Side-chain changes in a nanobody designed against a sulfur carrier protein

The starting design was a 122-residue nanobody that could not be placed with any certainty on its target, the bacterial molybdopterin synthase sulfur carrier subunit. All structures and binding effects described here were computed, and none is an experimental measurement.

Target sequence: MKIKLLGFGIVREIFGNQSIEIDVDEGLTVSGLRGVLETKYPKMMSLKSYMIALDEEYADENQEISNLHEIAVIPPVSGG

Starting nanobody: EVQLVESGGGLVQPGGSLRLSCAASGFTNDASNESWVRQAPGKGLEWIGRIRLSGRIDYNPSLESLVTISRDNSKNTLYLQMNSLRAEDTATYYCARRVLDPGLGGRNMDYWGQGTTVTVSS

Modelled complex:
């Protein structure tokens, strides 16, 4: 399946765009997505605590991803 | 420090139009959704609509024909366009911002402006 990932902060720089599209297997979990991202974009491994949100909620690592989700990859930053 | 400041309120005649602004400053996190909410005198809060992280906009169905939400990213400003205003639209209008930041212990942080007052009266 093809999924769209929204990047924020430094993740946009790592992606080279505000968003990317990638092909993944059906049933991929959030933890599986981290592996895919870190393989494709090795710089993601330096972001020690980035978060994946599904439909604007933080997702559990074992939660399945679908192409109907709005998927956001959010790095840690200090809020003002 | 972070801040949200609403502006553009005032006295307007029934049938008139008004555009409210919400200027945001001090936010370093761009992973947020933004909302408009209003409170009529003596009433509870009424949700108007929001801009999602993706940029998609959701509206309260009862208000959808009367309002338009937009954002100017270059000015970090959220807008609420209101048309065909009625006396029942008299309220204090607030903007709110929910920030998603893993560095805040995985918790959402909600920020609210002070509000701007709209009075619809002939």
């Amino acid at each position: 399946m093809k999924i769209k990932l929204l990047g924020f902060g430094i993740v946009r720089e790592i992606f080279g765009n505000q968003s990317i599209e990638i092909d993944v297997d059906e049933g991929l979990t959030v933890s599986g997505l981290r592996g895919v991202l870190e393989t494709k974009y090795p710089k993601m491994m330096s972001l020690k605590s980035y978060m994946i949100a599904l439909d604007e909620e933080y997702a559990d690592e074992n939660q399945e991803i679908s192409n109907l989700h709005e998927i956001a990859v959010i790095p840690p930053v200090s809020g003002g | 420090e972070v801040q949200l400041v609403e502006s553009g309120g005032g006295l307007v005649q029934p049938g008139g139009s008004l555009r409210l602004s919400c200027a945001a400053s001090g936010f370093t996190n761009d992973a947020s959704n933004e909302s408009w909410v209003r409170q009529a005198p003596g009433k509870g809060l009424e949700w108007i609509g929001r801009i999602r992280l993706s940029g998609r906009i959701d509206y309260n169905p009862s208000l959808e024909s009367l309002v338009t939400i937009s954002r100017d990213n270059s000015k970090n400003t959220l807008y609420l366009q209101m048309n065909s205003l009625r006396a029942e639209d008299t309220a204090t209008y607030y903007c709110a911002r929910r920030v998603l930041d893993p560095g805040l212990g995985g918790r959402n942080m909600d920020y609210w402006g002070q509000g701007t007052t709209v009075t619809v009266s002939s």

Residues are numbered sequentially along each chain, without an antibody numbering scheme.

Step 1 changed the nanobody's Asn33 to Ile in CDR1, and Gly103 to Asp and Asp110 to Ile in CDR3. The old residues had no assignable contacts. The combination was predicted to be beneficial and was carried forward. Ile33 lay against target Glu56 and Asp103 against target Pro76, while Ile110 made no lasting contact. The nanobody now had a defined placement, though no single mutation could be credited.

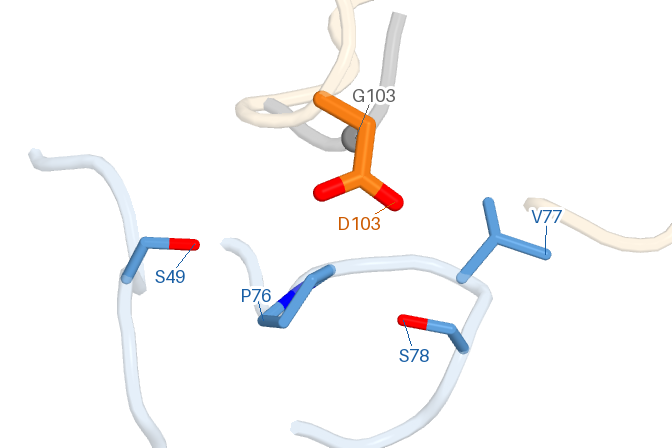
Gly103 to Asp near target Ser49, Pro76, Val77 and Ser78, with the old residue gray, the new one orange and the target's residues blue. In every panel, a dashed line is a polar contact in that particular model; the text counts only contacts that most of the models share.

Step 2 changed Leu100 to Val and Arg107 to Thr in CDR3. Leu100 had rested on target Met51, Glu56 and Ile74, and Arg107 had made a backbone hydrogen bond to target Tyr58. The variant scored far below the best design so far and was dropped. It had no reliable placement. Valine may be too short to reach the hydrophobic patch, although its effect was not isolated.

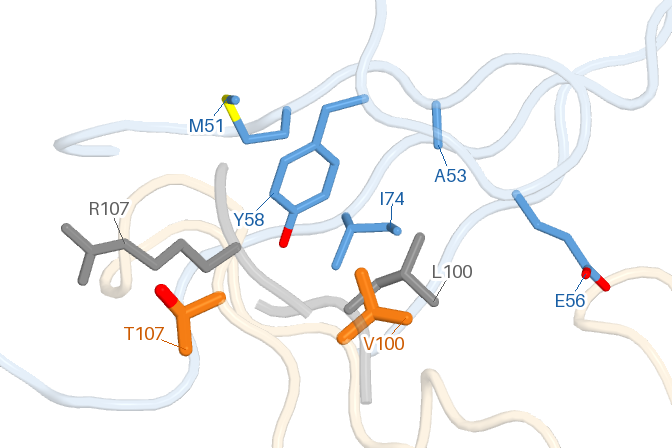
Leu100 to Val and Arg107 to Thr, with target Met51, Glu56, Tyr58 and Ile74.

Step 3 changed Asn29 to Phe, Leu53 to Phe and Leu100 to Phe, one in each CDR. On the target, Asn29 had touched Val77, Leu53 had covered Phe8 and Glu56 with a backbone hydrogen bond to the latter, and Leu100 had met Met51, Glu56 and Ile74. Computed binding went down, and the set was discarded. The placement became uncertain. At least one ring probably fitted poorly, but this step could not show which.

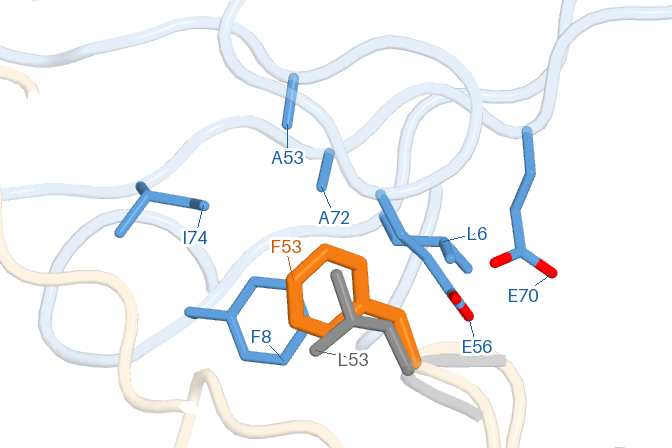
Leu53 to Phe among target residues including Leu6, Phe8, Glu56 and Ile74.

Step 4 changed Asp101 to Leu in CDR3, where the backbone had hydrogen-bonded to target Tyr58. The mutation was expected to reduce affinity and was not kept. No dependable complex emerged. A backbone bond needs no particular side chain, so the bulky hydrophobic leucine may have disturbed how the loop sat.

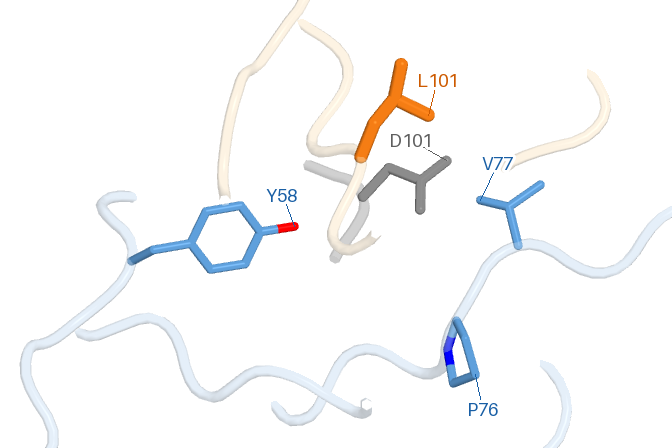
Asp101 to Leu beside target Tyr58, Pro76 and Val77.

Step 5 changed Pro102 to Tyr. This CDR3 proline had nestled among target Tyr50, Met51, Ile74, Pro75 and Pro76. The mutation was predicted to be deleterious, so proline stayed. The variant had no clear placement, plausibly because such an enclosed site lacked room for an aromatic ring.

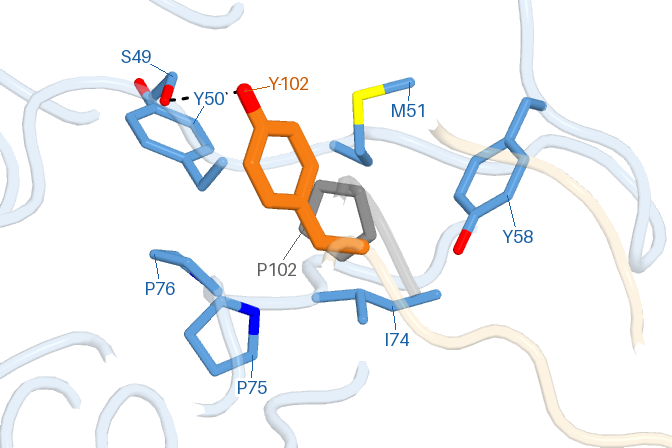
Pro102 to Tyr with target Tyr50, Met51, Ile74, Pro75 and Pro76.

Step 6 changed Arg107 to Glu, reversing the charge of a residue whose backbone had bonded to target Tyr58. This was predicted to be neutral, and arginine was retained. Glu107 had no persistent contact, and the nanobody's Asp101 also lost its backbone bond to Tyr58. Charge at 107 seemed to matter little, though the contacts did not explain why losing those bonds was tolerated.

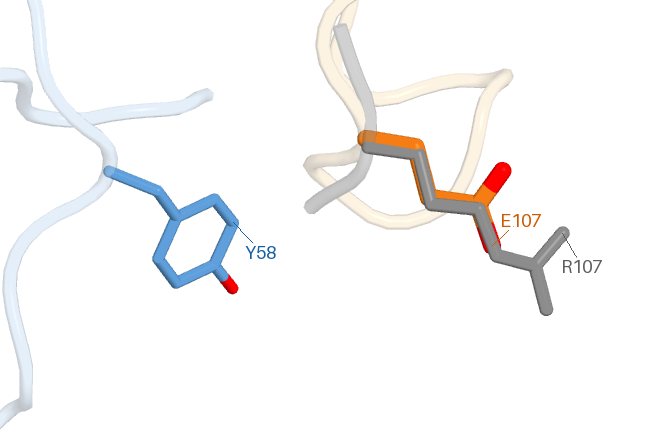
Arg107 to Glu next to target Tyr58.

Step 7 changed Leu100 to Phe and Pro102 to Ala. The leucine had contacted target Met51, Glu56 and Ile74, and the proline had contacted Tyr50, Met51 and Ile74 through Pro76. The pair was expected to enhance affinity, and both were kept. Phe100 lay against target Ala53, Glu56, Tyr58 and Ile74. Ala102 retained the proline's neighbors except Ile74 and formed a backbone-to-backbone hydrogen bond with Pro75. The nanobody's Asp101 and Asp103 gained hydrogen bonds to the backbone of target Val77, while its Ala31 lost touch with Ile74. Unlike proline, alanine has a backbone NH to donate, which probably allowed the Pro75 bond. The phenyl ring may also have filled its patch better, but the contributions were not separated.

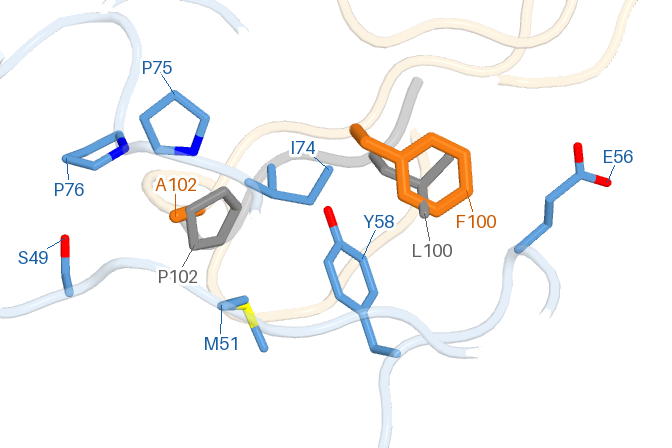
Pro102 to Ala and Leu100 to Phe, with target Met51, Glu56, Tyr58, Ile74, Pro75 and Pro76.

Step 8 changed Arg98 to Asn and Phe100 to Val in CDR3. Arg98 had formed a salt bridge with target Glu57 and a hydrogen bond to the Glu56 backbone, and Phe100 had covered the patch around Tyr58 and Ile74. Computed binding went down sharply, and neither was kept. The nanobody could no longer be placed reliably, perhaps because the shorter side chains gave up both charge pairing and hydrophobic contact.

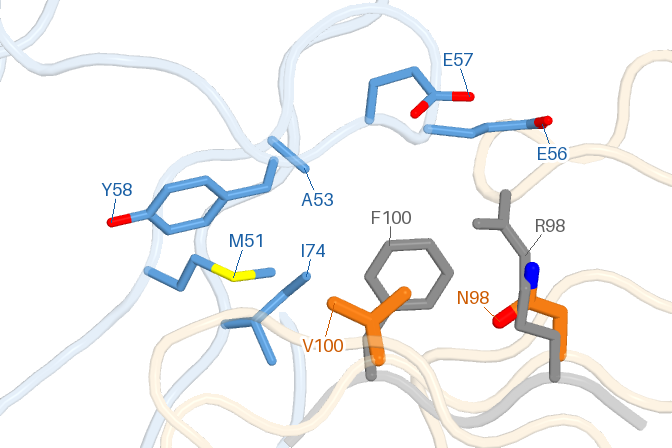
Phe100 to Val and Arg98 to Asn near target Glu56, Glu57, Tyr58 and Ile74.

Step 9 changed Asp30 to Gly in CDR1 and Ser54 to Asp in CDR2. Asp30 had touched target Phe8, hydrogen-bonded to the Gly9 backbone and formed a salt bridge with Arg12. Ser54 had hydrogen-bonded to target Glu70. The variant scored below the best design so far and was set aside. Gly30 only grazed Phe8, and Asp54 met target Leu6 with its negative charge close to Glu70. Lost polar bonds and charge repulsion could both have contributed.

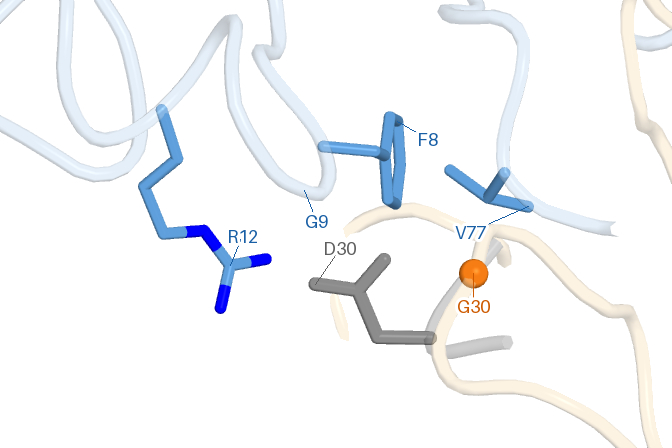
Asp30 to Gly with target Phe8, Gly9, Arg12 and Val77.

Step 10 changed Ile33 to Asn, restoring the starting residue where isoleucine had leaned on target Glu56. Computed binding went up, and this became the best design so far. Asn33 hydrogen-bonded to Glu56, and an amide likely suited that carboxylate better than a hydrocarbon did. This suggested that the gain in step 1 had come from elsewhere in that set.

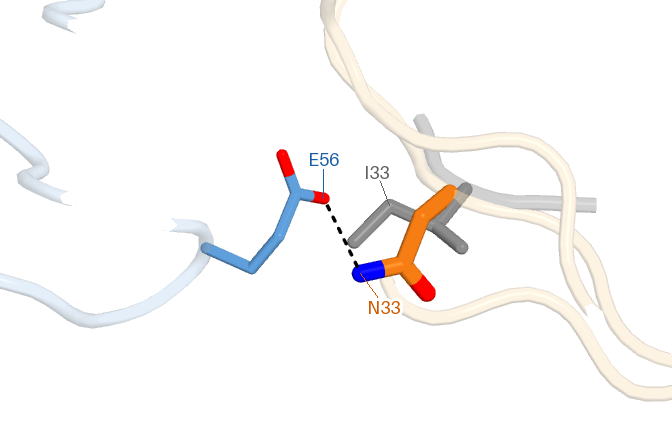
Ile33 to Asn beside target Glu56.

Step 11 changed Asp101 to Phe and Ala102 to Leu. Asp101 had bonded to target Tyr58 and Val77, and Ala102 had sat among Tyr50, Met51, Pro75 and Pro76. The pair was predicted to be strongly deleterious and was dropped. Phe101 kept the backbone bond to Tyr58 and still touched Val77, but no longer hydrogen-bonded to it. Leu102 reached only Met51, losing the Pro75 bond, and the nanobody's Asp103 left Pro76. The added bulk probably pushed CDR3 away from the target loop.

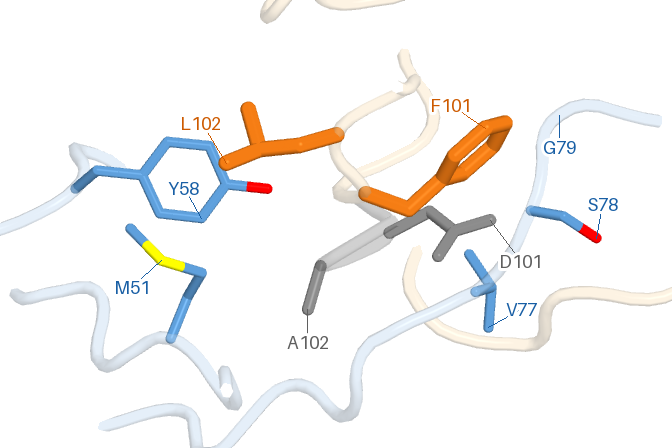
Ala102 to Leu and Asp101 to Phe near target Met51, Tyr58 and Val77, with the old binder laid onto the new pose.

Step 12 changed Asp30 to Ser and, in CDR2, Arg52 to Tyr. Asp30 had engaged target Phe8, Gly9 and Arg12, while Arg52 had lain along Glu56 and formed a salt bridge with Glu70. The mutations were expected to reduce affinity greatly and were rejected. No trustworthy placement remained, consistent with removing complementary charges from both loops.

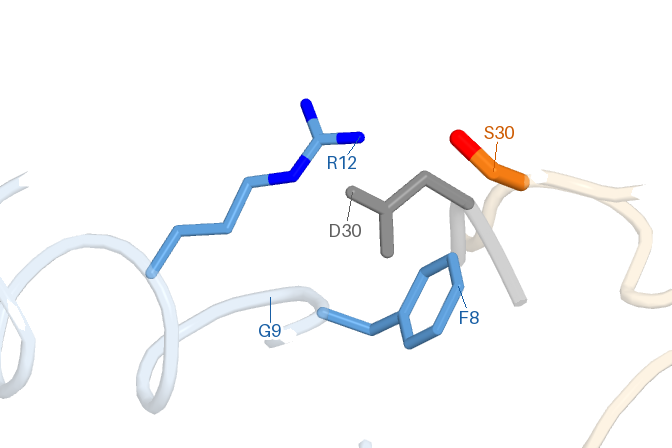
Asp30 to Ser near target Phe8, Gly9 and Arg12, with the variant laid onto the earlier design's pose.

Step 13 changed Ala31 to Tyr in CDR1 and Ile110 to Val. Ala31 had touched target Phe8, and Ile110 had no regular partner. The variant scored far below the best design so far and was not kept. Tyr31 reached target Phe8, Ile74 and Pro75, but the neighboring Asp30 lost its Phe8 contact and Gly9 bond. Val110 stayed out of contact. The tyrosine may have gained its contacts by displacing more useful ones, though it was not tested alone.

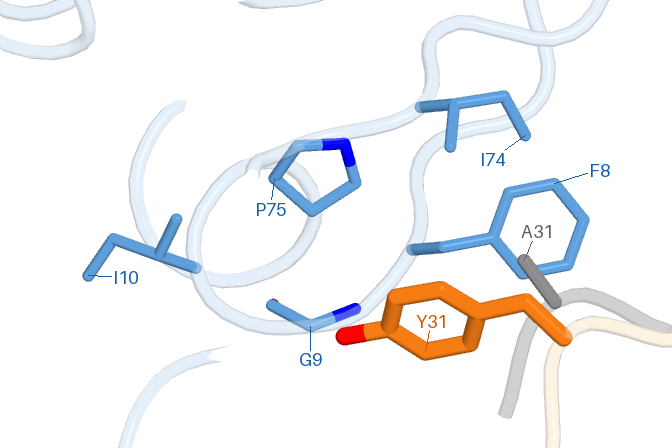
Ala31 to Tyr with target Phe8, Gly9, Ile10, Ile74 and Pro75.

Step 14 changed Ser54 to Leu and Arg56 to Ala in CDR2, and Gly106 to Ile in CDR3. Ser54 and Arg56 had held target Glu70 by a hydrogen bond and a salt bridge, and Gly106 had brushed Met51 and Tyr58. Computed binding went down steeply, and the set was discarded. The placement was uncertain. Depriving Glu70 of polar partners and crowding position 106 were both plausible causes.

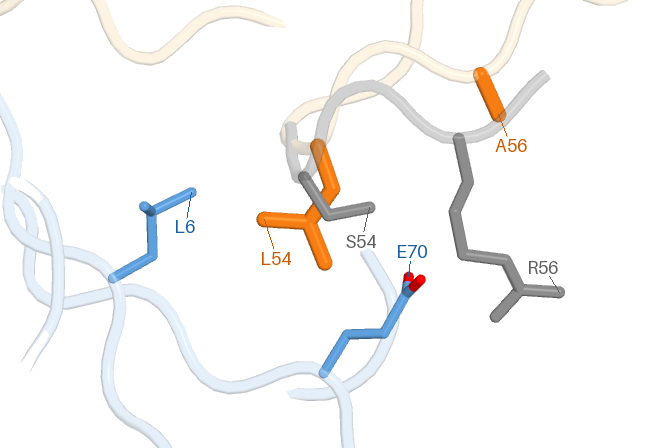
Ser54 to Leu and Arg56 to Ala beside target Leu6 and Glu70.

Step 15 changed Asn29 to Val and Arg52 to Asn. Asn29 had touched target Val77, and Arg52 had engaged Glu56 and Glu70. The pair was predicted to be highly deleterious and was dropped. Val29 had no stable contact, and Asn52 still touched Glu56 but lacked the Glu70 salt bridge. That lost charge pair was a likely cause, although position 29 may have contributed.

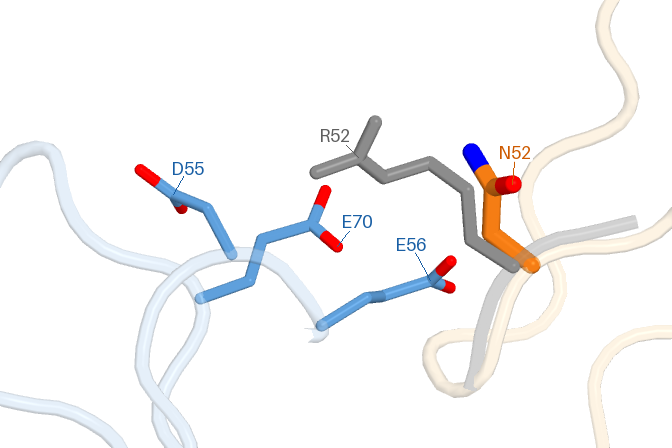
Arg52 to Asn with target Asp55, Glu56 and Glu70.

Step 16 changed Asp101 to Gly and Ile110 to Asp, the latter a return to the starting residue. Asp101 had bonded to target Tyr58 and Val77, while Ile110 had no consistent contact. The variant scored above the best design so far and replaced it. Gly101 kept only the backbone bond to Tyr58, and Asp110 found no partner. Elsewhere, Ala102 reached target Ser49, Leu104 met target Val77, and Arg107 regained its backbone bond to target Tyr58, while Arg98 lost its bonds to target Glu56 and Glu57. Glycine's flexibility may have let CDR3 settle more favorably, but an effect of Asp110 could not be excluded.

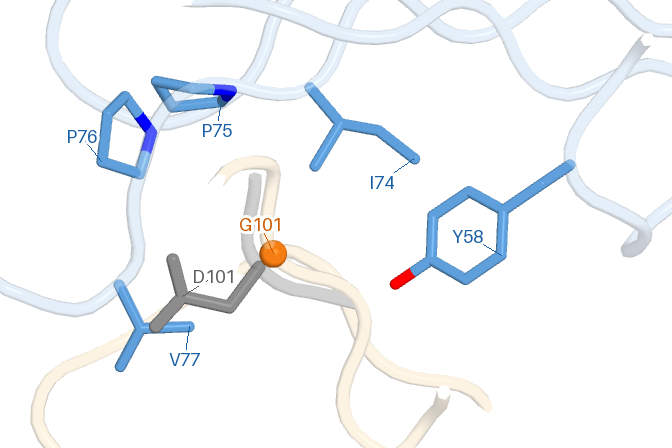
Asp101 to Gly near target Tyr58, Ile74, Pro75, Pro76 and Val77.

Step 17 changed Gly106 to Gln, at a position that had only skimmed target Tyr58. The mutation was expected to reduce affinity substantially, so glycine stayed. Gln106 made just glancing contact with target Met51 and Tyr58, which did not explain the result. The loop may need a backbone shape that glycine adopts more easily.

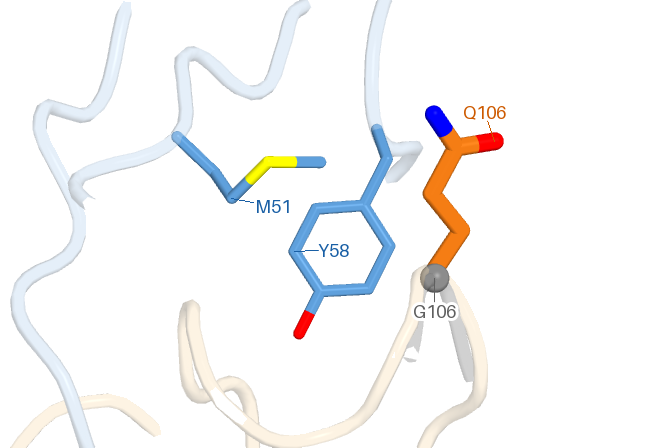
Gly106 to Gln beside target Met51 and Tyr58.

Step 18 changed Arg52 to Tyr and Arg56 to His. Arg52 had touched target Glu56 and paired with Glu70, which Arg56 by then contacted only lightly. The variant scored far below the best design so far and was rejected. Tyr52 kept the Glu56 contact without the salt bridge, and His56 had no lasting partner. Losing positive charge opposite this acidic surface was the likely reason.

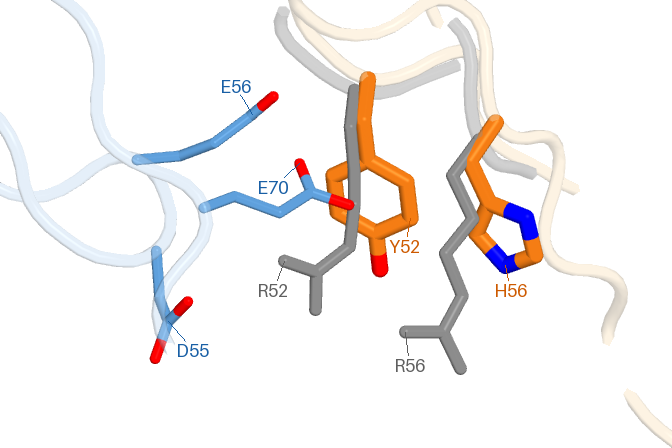
Arg52 to Tyr and Arg56 to His, with target Asp55, Glu56 and Glu70.

The best design overall came from step 16. It scored far above the start and had a confidently predicted interface. Its net mutations, all in CDR3, were Leu100 to Phe, Asp101 to Gly, Pro102 to Ala and Gly103 to Asp.

Final nanobody: EVQLVESGGGLVQPGGSLRLSCAASGFTNDASNESWVRQAPGKGLEWIGRIRLSGRIDYNPSLESLVTISRDNSKNTLYLQMNSLRAEDTATYYCARRVFGADLGGRNMDYWGQGTTVTVSS

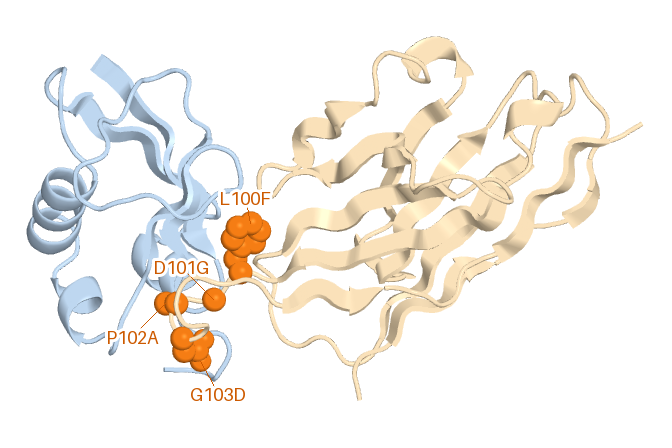
The whole final complex, with the target pale blue, the nanobody pale orange and side chains that differ from the start as orange spheres.

Against this target, the predictions favored a CDR3 with a large hydrophobic residue followed by small ones. Phe100 covered target Glu56, Tyr58 and Ile74, while Gly101 and Ala102 made backbone bonds to target Tyr58 and Pro75. Asp103 added hydrogen bonds to target Val77 and Ser78, and Leu104 gave hydrophobic contact with Val77. In the other loops, they favored matching charge and polarity: an acid at 30 for target Arg12, an amide at 33 for target Glu56, and arginine at 52 with serine at 54 for target Glu70. Ala31 and Leu53 supplied nonpolar cover for target Phe8.

The predictions disfavored bulky residues at nanobody positions 101 and 102, replacing Gly106, and isoleucine at 33. With less certainty, because the mutations came in combinations, they also disfavored valine at 100, a large ring at 31, an acid at 54, and removing the charge at 30 or 52.